The target is a VOC domain-containing protein from Oceanospirillaceae.

Target sequence: MDSPMSSSHYKPNHVPQLTPCLTVEEPEKSINFYELAFGFETIGNPIVKEGLVIFAEMFCLEARIMIQRQGSFSSISQTPKQIGTQQGIGIYLYIPDIESHFERAQSCGATILSELIDTFWGDQIYTAKDLDGYLWTFAQKISDPNAIDEDIAFTDMWPQEVLIQDE

Starting minibinder sequence: REREYIDIDEVLEEARRRSPEAGEVFQRMLNSDDLPAPARRAIRDIFEYYRRLVEEGDDDSVDALIERLAESDDPDEVLAALR

Backbone model:
Amino acid sequence: MDSPMSSSHYKPNHVPQLTPCLTVEEPEKSINFYELAFGFETIGNPIVKEGLVIFAEMFCLEARIMIQRQGSFSSISQTPKQIGTQQGIGIYLYIPDIESHFERAQSCGATILSELIDTFWGDQIYTAKDLDGYLWTFAQKISDPNAIDEDIAFTDMWPQEVLIQDE
Amino acid sequence: REREYIDIDEVLEEARRRSPEAGEVFQRMLNSDDLPAPARRAIRDIFEYYRRLVEEGDDDSVDALIERLAESDDPDEVLAALR
Repeated sequence: MDSPMSSSHYKPNHVPQLTPCLTVEEPEKSINFYELAFGFETIGNPIVKEGLVIFAEMFCLEARIMIQRQGSFSSISQTPKQIGTQQGIGIYLYIPDIESHFERAQSCGATILSELIDTFWGDQIYTAKDLDGYLWTFAQKISDPNAIDEDIAFTDMWPQEVLIQDE
Repeated sequence: REREYIDIDEVLEEARRRSPEAGEVFQRMLNSDDLPAPARRAIRDIFEYYRRLVEEGDDDSVDALIERLAESDDPDEVLAALR
């Protein structure tokens, strides 16, 4: 009989291995902004303390973020807007229809830093800041006309030992 | 349309009305400075579970939850046991 399987199960099945937590000034506004502008949806029920939302969790396809109110539980975490700079982290998020996503974000008042461009590394991207000054890059892989053909360069550009092994 | 919330003050008051022990157990989870986001997620899940059990009238499960929380210093152990 093998060892108990629960000892090898390191995380819940539906939680990503990595979940950023963003400190925001007003989670009520941030939740609405991330839903309307960036296409996120809330997971579960946000919690309220003394009439103010202090924590929420949201997802966009496979990605998750957590959101916490600045100052709640005496936290000293600050937003990029308050510090006046990024905190050394930006978010790079793949989404399936970047043109529609960009138009939605722009119409919902996101601060657009770079409009849609095609990059040399094969993604179409745009960049924006949210209400608290966090930097977001949204991306969609550009369909390479030659990638449909196996004789094109994906294997030629990256040796097999660099690619993630797939069965 | 209208987003549902878990009001932790209301849940805490309900626990206090149930018993002093229940109130203390839930208050202990809230007595920490600089609670990180994963701890807040655990509080959300425990308080939501408690509220659901109370609404369903499942007093045996409520008592079991309070007993487990009273015996454990680690909310994550309690959440794992409830899953």

All structures here are predicted, and every outcome is computed from them rather than measured.

## Variant 1

E4N/D7N/D33A/L35Q greatly underperforms the starting design in silico, so the latter remains the parent, the best design so far. In the parent, binder E4 rests against target N45 and binder L35 against target F73, while binder D7 and D33 only graze the surface. The variant cannot be placed reliably. A polar glutamine may suit the phenyl ring less well than leucine.

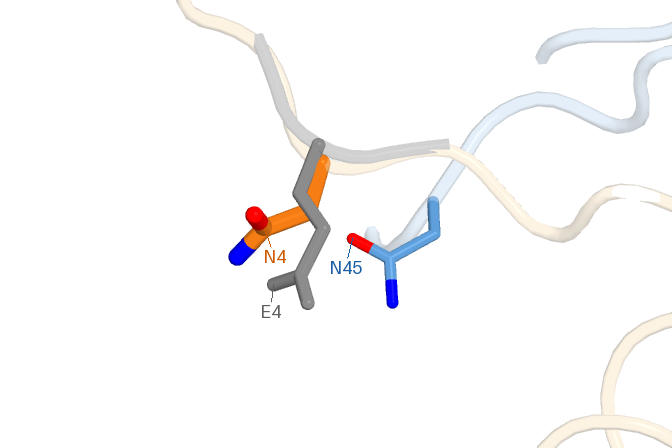
E4N beside target N45, with the old side chain in gray, the new one in orange and the target in blue. Each close-up shows one of several predicted models, with close polar atoms joined by dashes; the description keeps to bonds found in a majority of the models.

## Variant 2

R3W/D9E/A37L/R40K is expected to reduce affinity sharply and is discarded. No dependable complex emerges. Tryptophan cannot keep the salt bridge from binder R3 to target E35, and lysine may not reproduce the hydrogen bonds from binder R40 to target I54 and S72.

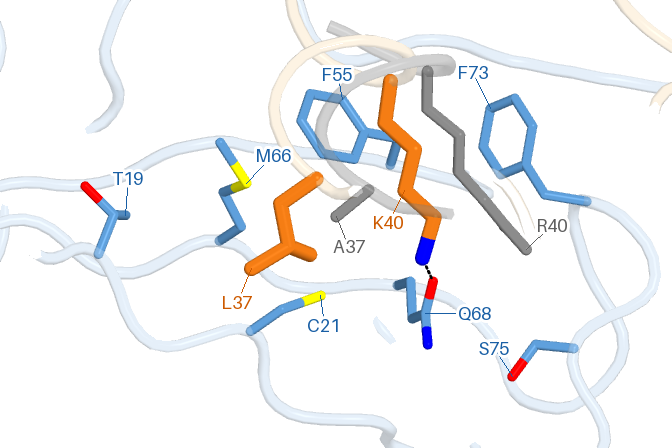
R40K and A37L near target C21, F55, M66, Q68 and F73.

## Variant 3

With Y5L/I6A/P36S/R44N, the design falls far below the parent in silico, and its placement becomes uncertain. Binder Y5 and I6 normally cover target residues 45 to 48, while binder R44 forms a salt bridge with target E57. Shortening all three plausibly removes too much support, and the parent is kept.

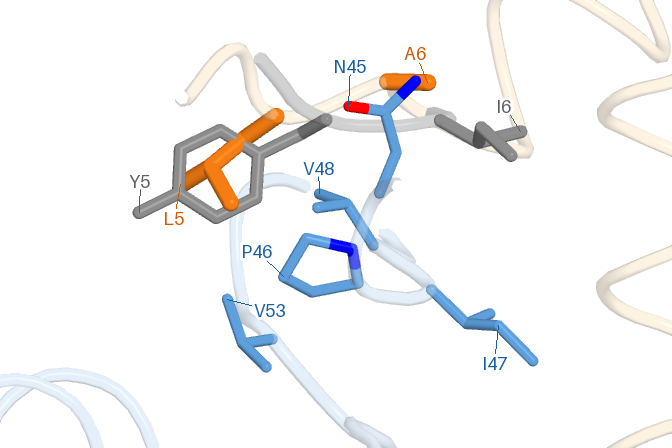
I6A and Y5L with target N45, P46, I47, V48 and V53.

## Variant 4

I8L/D9E/L35M/A37P leaves predicted affinity about the same and is not adopted. Binder L8 keeps the backbone hydrogen bond to target V48 but loses target K49, and binder E9 approaches the like charge of target E50. Binder M35 still meets target F73, while binder P37 exchanges target F55 for Q68. The replacements are either tolerated or offset one another.

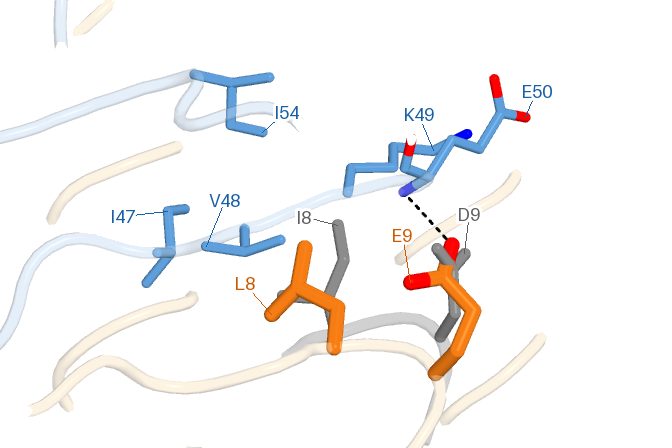
I8L and D9E beside target I47, V48, K49 and E50.

## Variant 5

I8L/D9L/R41P/E48D underperforms by a wide margin in silico and is dropped. The model settles on no reliable binding mode. Proline removes the salt bridge from binder R41 to target E57 and may distort the binder's third helix, while the shorter binder D48 may no longer reach target N45.

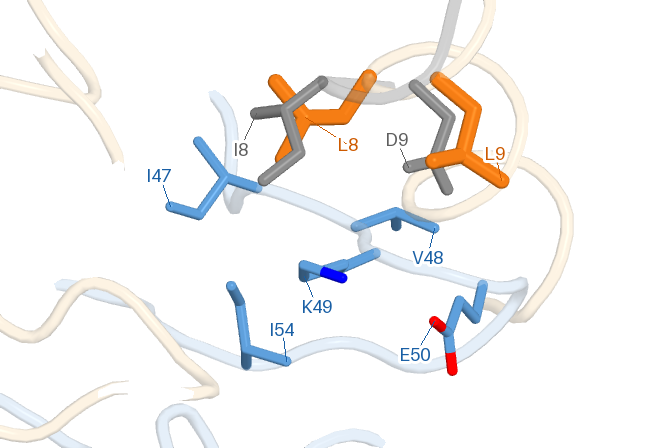
I8L and D9L, laid onto the parent's pose, near target I47, V48, K49 and E50.

## Variant 6

For Y5R/D7N/R41K/R44I, a large loss of affinity is expected, and the parent stands. Without a trustworthy complex, only the old contacts offer clues. Isoleucine can replace neither the salt bridge of binder R44 nor its hydrogen bond to the target I43 backbone, and binder R5 would bring charge to nonpolar target P46, V48 and V53.

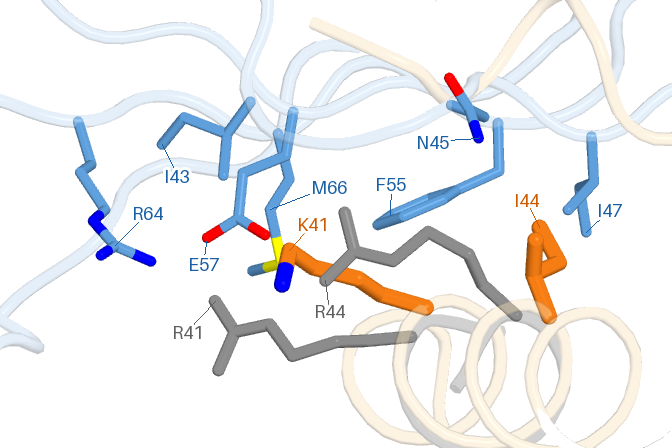
R44I and R41K, laid onto the parent's pose, near target I43, F55, E57 and R64.

## Variant 7

I6P/R44H strongly underperforms in silico, has no well-defined position on the target and is set aside. Binder I6 pairs its backbone with target P46 and V48, and proline lacks the amide hydrogen such pairing uses. Histidine, shorter than arginine and mostly neutral, is probably also a poor partner for target E57.

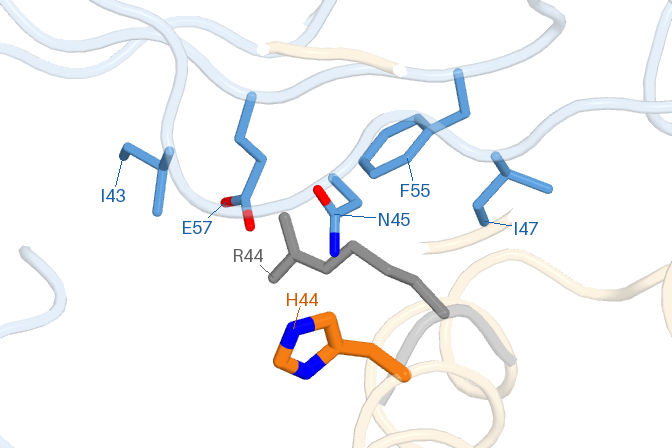
R44H among target I43, N45, I47, F55 and E57.

## Variant 8

R3A/D9E is expected to reduce affinity and is not retained. Binder A3 loses the arginine's contacts with the target: a hydrogen bond to N32, a salt bridge to E35 and packing against P46. Binder E9 makes the same contacts as in variant 4, which matched the parent, so R3A is the likelier cause.

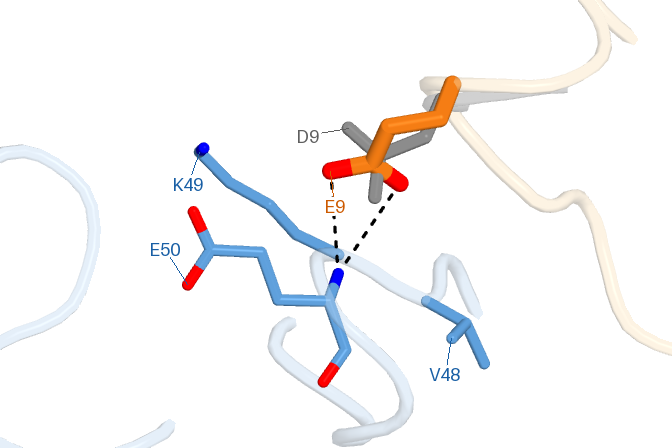
D9E beside target V48, K49 and E50.

## Variant 9

I6M/L30Y/L35F/R40Y outperforms the parent in silico and takes its place. Binder Y40 gives up the arginine's hydrogen bonds and lies against target I47, F55 and F73, a nonpolar patch that should suit an aromatic ring. Binder residue 30 shifts from target F73 to K49, which also hydrogen-bonds to its backbone. These gains may outweigh the reduced packing of binder M6 and F35, though no replacement is isolated.

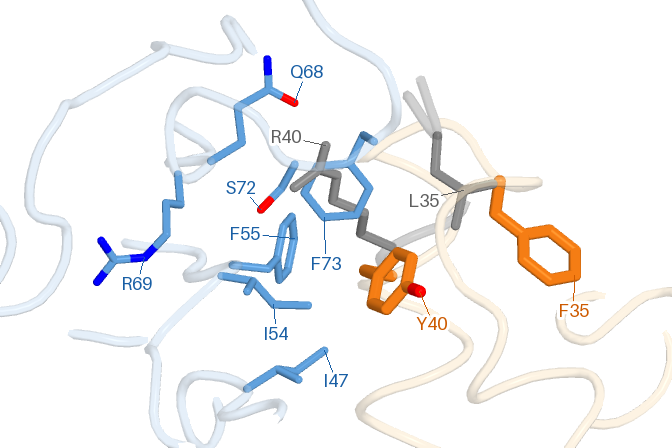
R40Y and L35F with target I47, I54, F55 and F73.

## Variant 10

M6I/Y30I/A39M/Y40K is predicted to lower affinity severely, leaving variant 9 as the parent. No reliable complex is obtained. Binder I6 was tolerated at the start and binder A39 has no persistent contact, so suspicion falls on removing the two tyrosines that engage target K49 and the nonpolar patch.

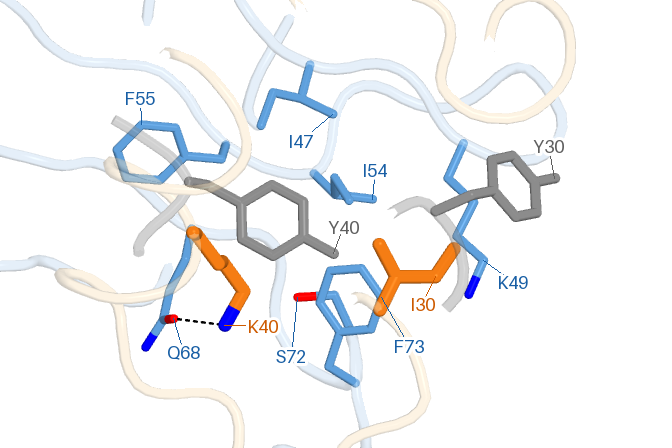
Y40K and Y30I near target I47, K49, F55 and F73.

## Variant 11

P36G/A37P is expected to enhance affinity and becomes the parent. Binder G36, like the proline before it, only brushes target F73. Binder P37 keeps the alanine's contacts with target Q68 and F73 and adds C21 and F55. Proline is often well accommodated at the start of a helix, and here its ring may fill the surface more completely.

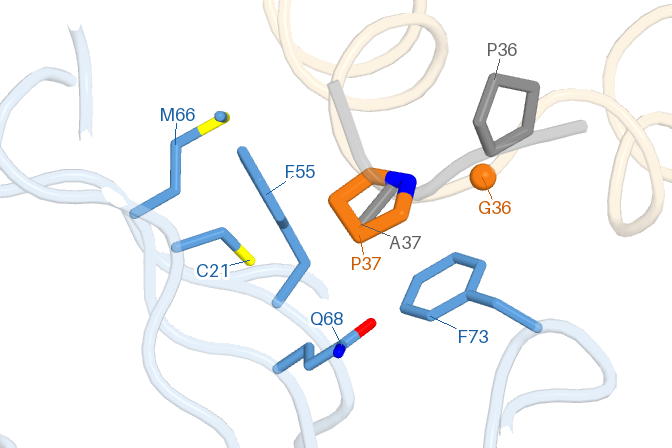
A37P and P36G with target C21, F55, M66, Q68 and F73.

## Variant 12

E4N/Y30F underperforms heavily in silico and is rejected. Binder N4 holds target N45 more loosely, and binder F30 and I8 both lose target K49. The lost hydrogen bond involved the backbone of binder Y30, so the contacts do not directly explain why removing its hydroxyl would matter.

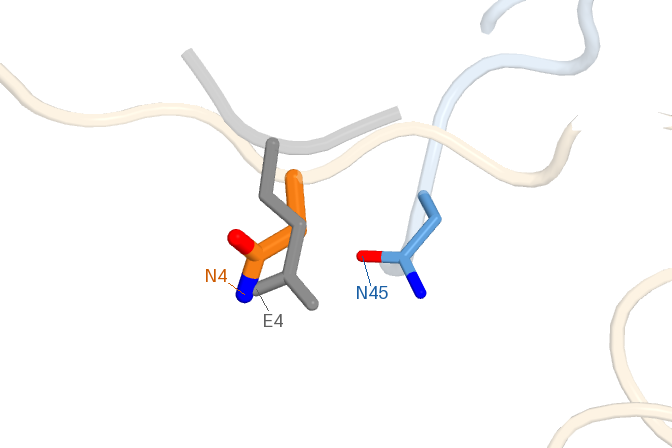
E4N next to target N45.

## Variant 13

M6I/F35M/G36P/Y40S is expected to reduce affinity greatly, so variant 11 remains the parent. There, binder Y40 touches target I47, I54, F55 and F73 and hydrogen-bonds to target K49, whereas serine retains only F55. Binder Y30 also loses its bond to target K49. New contacts, including a salt bridge from binder D9 to that lysine, apparently do not compensate.

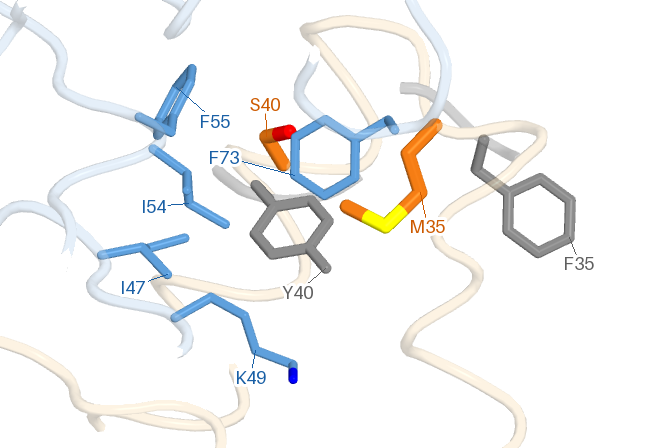
Y40S and F35M with target I47, K49, I54, F55 and F73.

## Variant 14

Carrying M6I/I8L/P38A/A80D, this variant outperforms in silico and is the new parent. Binder I6 adds packing against target N45 and I47 to the existing backbone pairing, and binder L8 preserves the isoleucine's contacts. Binder A38 only skims target M66, and binder D80 makes no lasting contact. The fit at position 6 is the most visible explanation, although it is not tested alone.

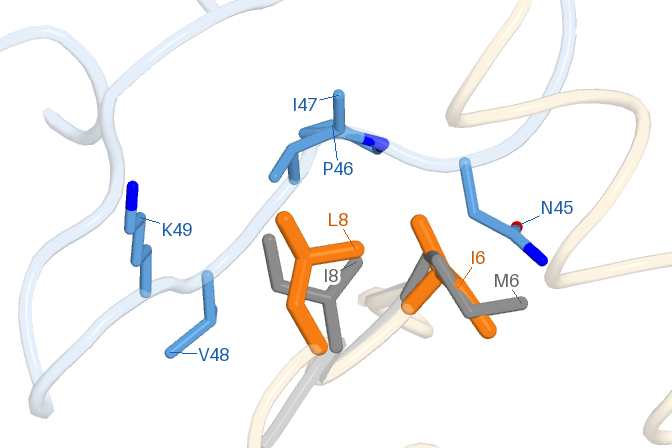
M6I and I8L along target N45, P46, I47, V48 and K49.

## Variant 15

E4I/Y5L/I6F/D34F brings a steep fall in expected affinity and is discarded. Binder L5 no longer reaches target V53, and binder F6 keeps the backbone pairing but loses packing against target N45 and I47. Binder R44 and E48 also lose hydrogen bonds to the target backbone, suggesting that a poorly fitting loop disturbs the third helix's contacts too.

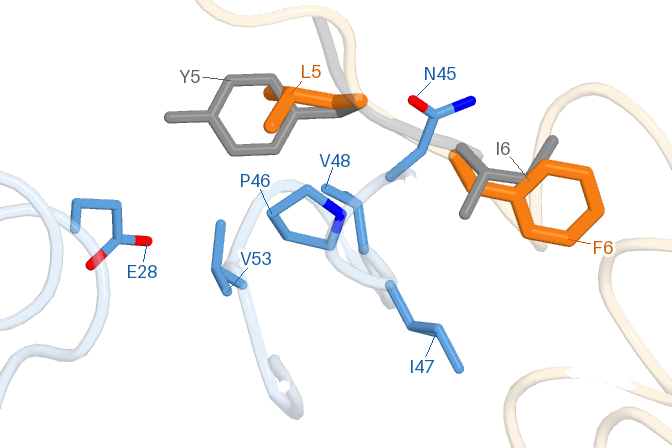
I6F and Y5L near target N45, P46, I47, V48 and V53.

## Variant 16

D7A/Y30W/R41I/E48R performs far worse in silico, cannot be positioned with confidence and is not kept. It removes the salt bridge from binder R41 to target E57 and reverses the charge of binder E48, which hydrogen-bonds to target N45. Tryptophan may also be too bulky beside target K49.

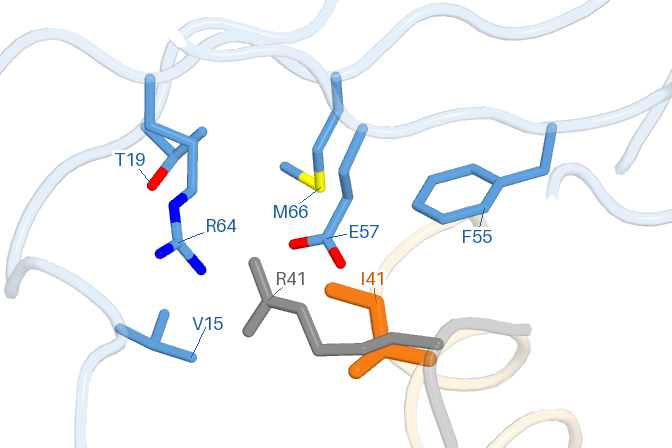
R41I near target V15, F55, E57 and R64.

## Variant 17

With R3D/A38P/R41K/R51V, affinity is expected to drop substantially, and the parent is unchanged. Binder K41 preserves the salt bridge to target E57, and binder positions 38 and 51 had little contact to lose. Binder D3, however, abandons target I31, N32, E35 and P46. As in variant 8, losing this arginine is a likely cause, perhaps compounded by repulsion from target E35.

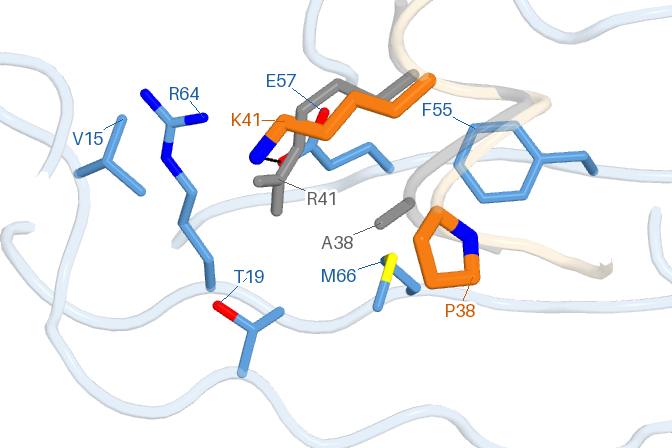
R41K and A38P with target V15, F55, E57, R64 and M66.

## Variant 18

D7N/Y30H/P37L/Y40D markedly underperforms in silico and is not carried forward. Binder N7 and H30 keep the parent's contacts, but binder L37 trades target F55 and F73 for M66. Binder D40 loses target I47, I54 and K49 and sets a charge against two phenyl rings, which is probably unfavorable.

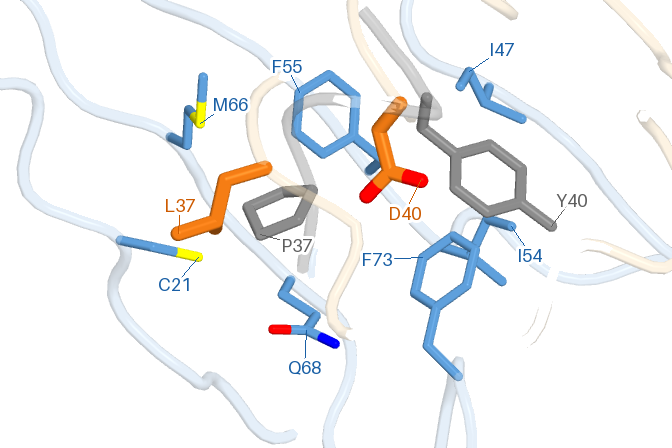
P37L and Y40D among target C21, I47, I54, F55, M66 and F73.

## The final design and what the target favors

Variant 14 is the best design overall and far outperforms the start in silico. It accumulates I8L/L30Y/L35F/P36G/A37P/P38A/R40Y/A80D, with position 6 returned to isoleucine.

Final sequence: REREYIDLDEVLEEARRRSPEAGEVFQRMYNSDDFGPAAYRAIRDIFEYYRRLVEEGDDDSVDALIERLAESDDPDEVLDALR

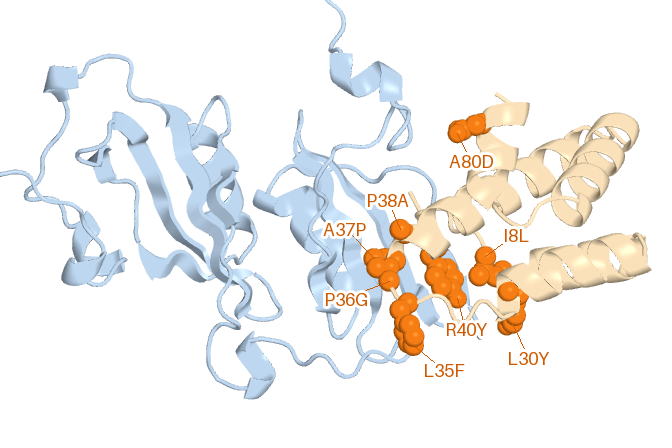
The final complex, with the target in pale blue, the binder in pale orange and side chains that differ from the start as orange spheres.

Because every variant combines replacements, preferences at single positions are inferences. The predictions first favor an extended binder segment whose backbone at positions 6 and 8 pairs with target P46 and V48. Isoleucine at 6 and leucine or isoleucine at 8 cover target I47, tyrosine at 5 reaches target V53, and arginine at 3 engages target N32 and E35.

They also favor ring-shaped side chains against target F55 and F73, supplied by binder P37 and Y40, with binder Y30 and Y40 together holding target K49. Polar contacts complete the interface: binder R41 and R44 pair with target E57, and binder E48 hydrogen-bonds to target N45, which binder E4 also touches.

The predictions disfavor designs that remove binder R3 or R44, replace Y5, or put lysine, serine or aspartate at 40. Proline appears to depend on its setting: it is accommodated at 37, where the third helix begins, but is best avoided at 6 and 41, where the backbone is likely to need its amide hydrogen.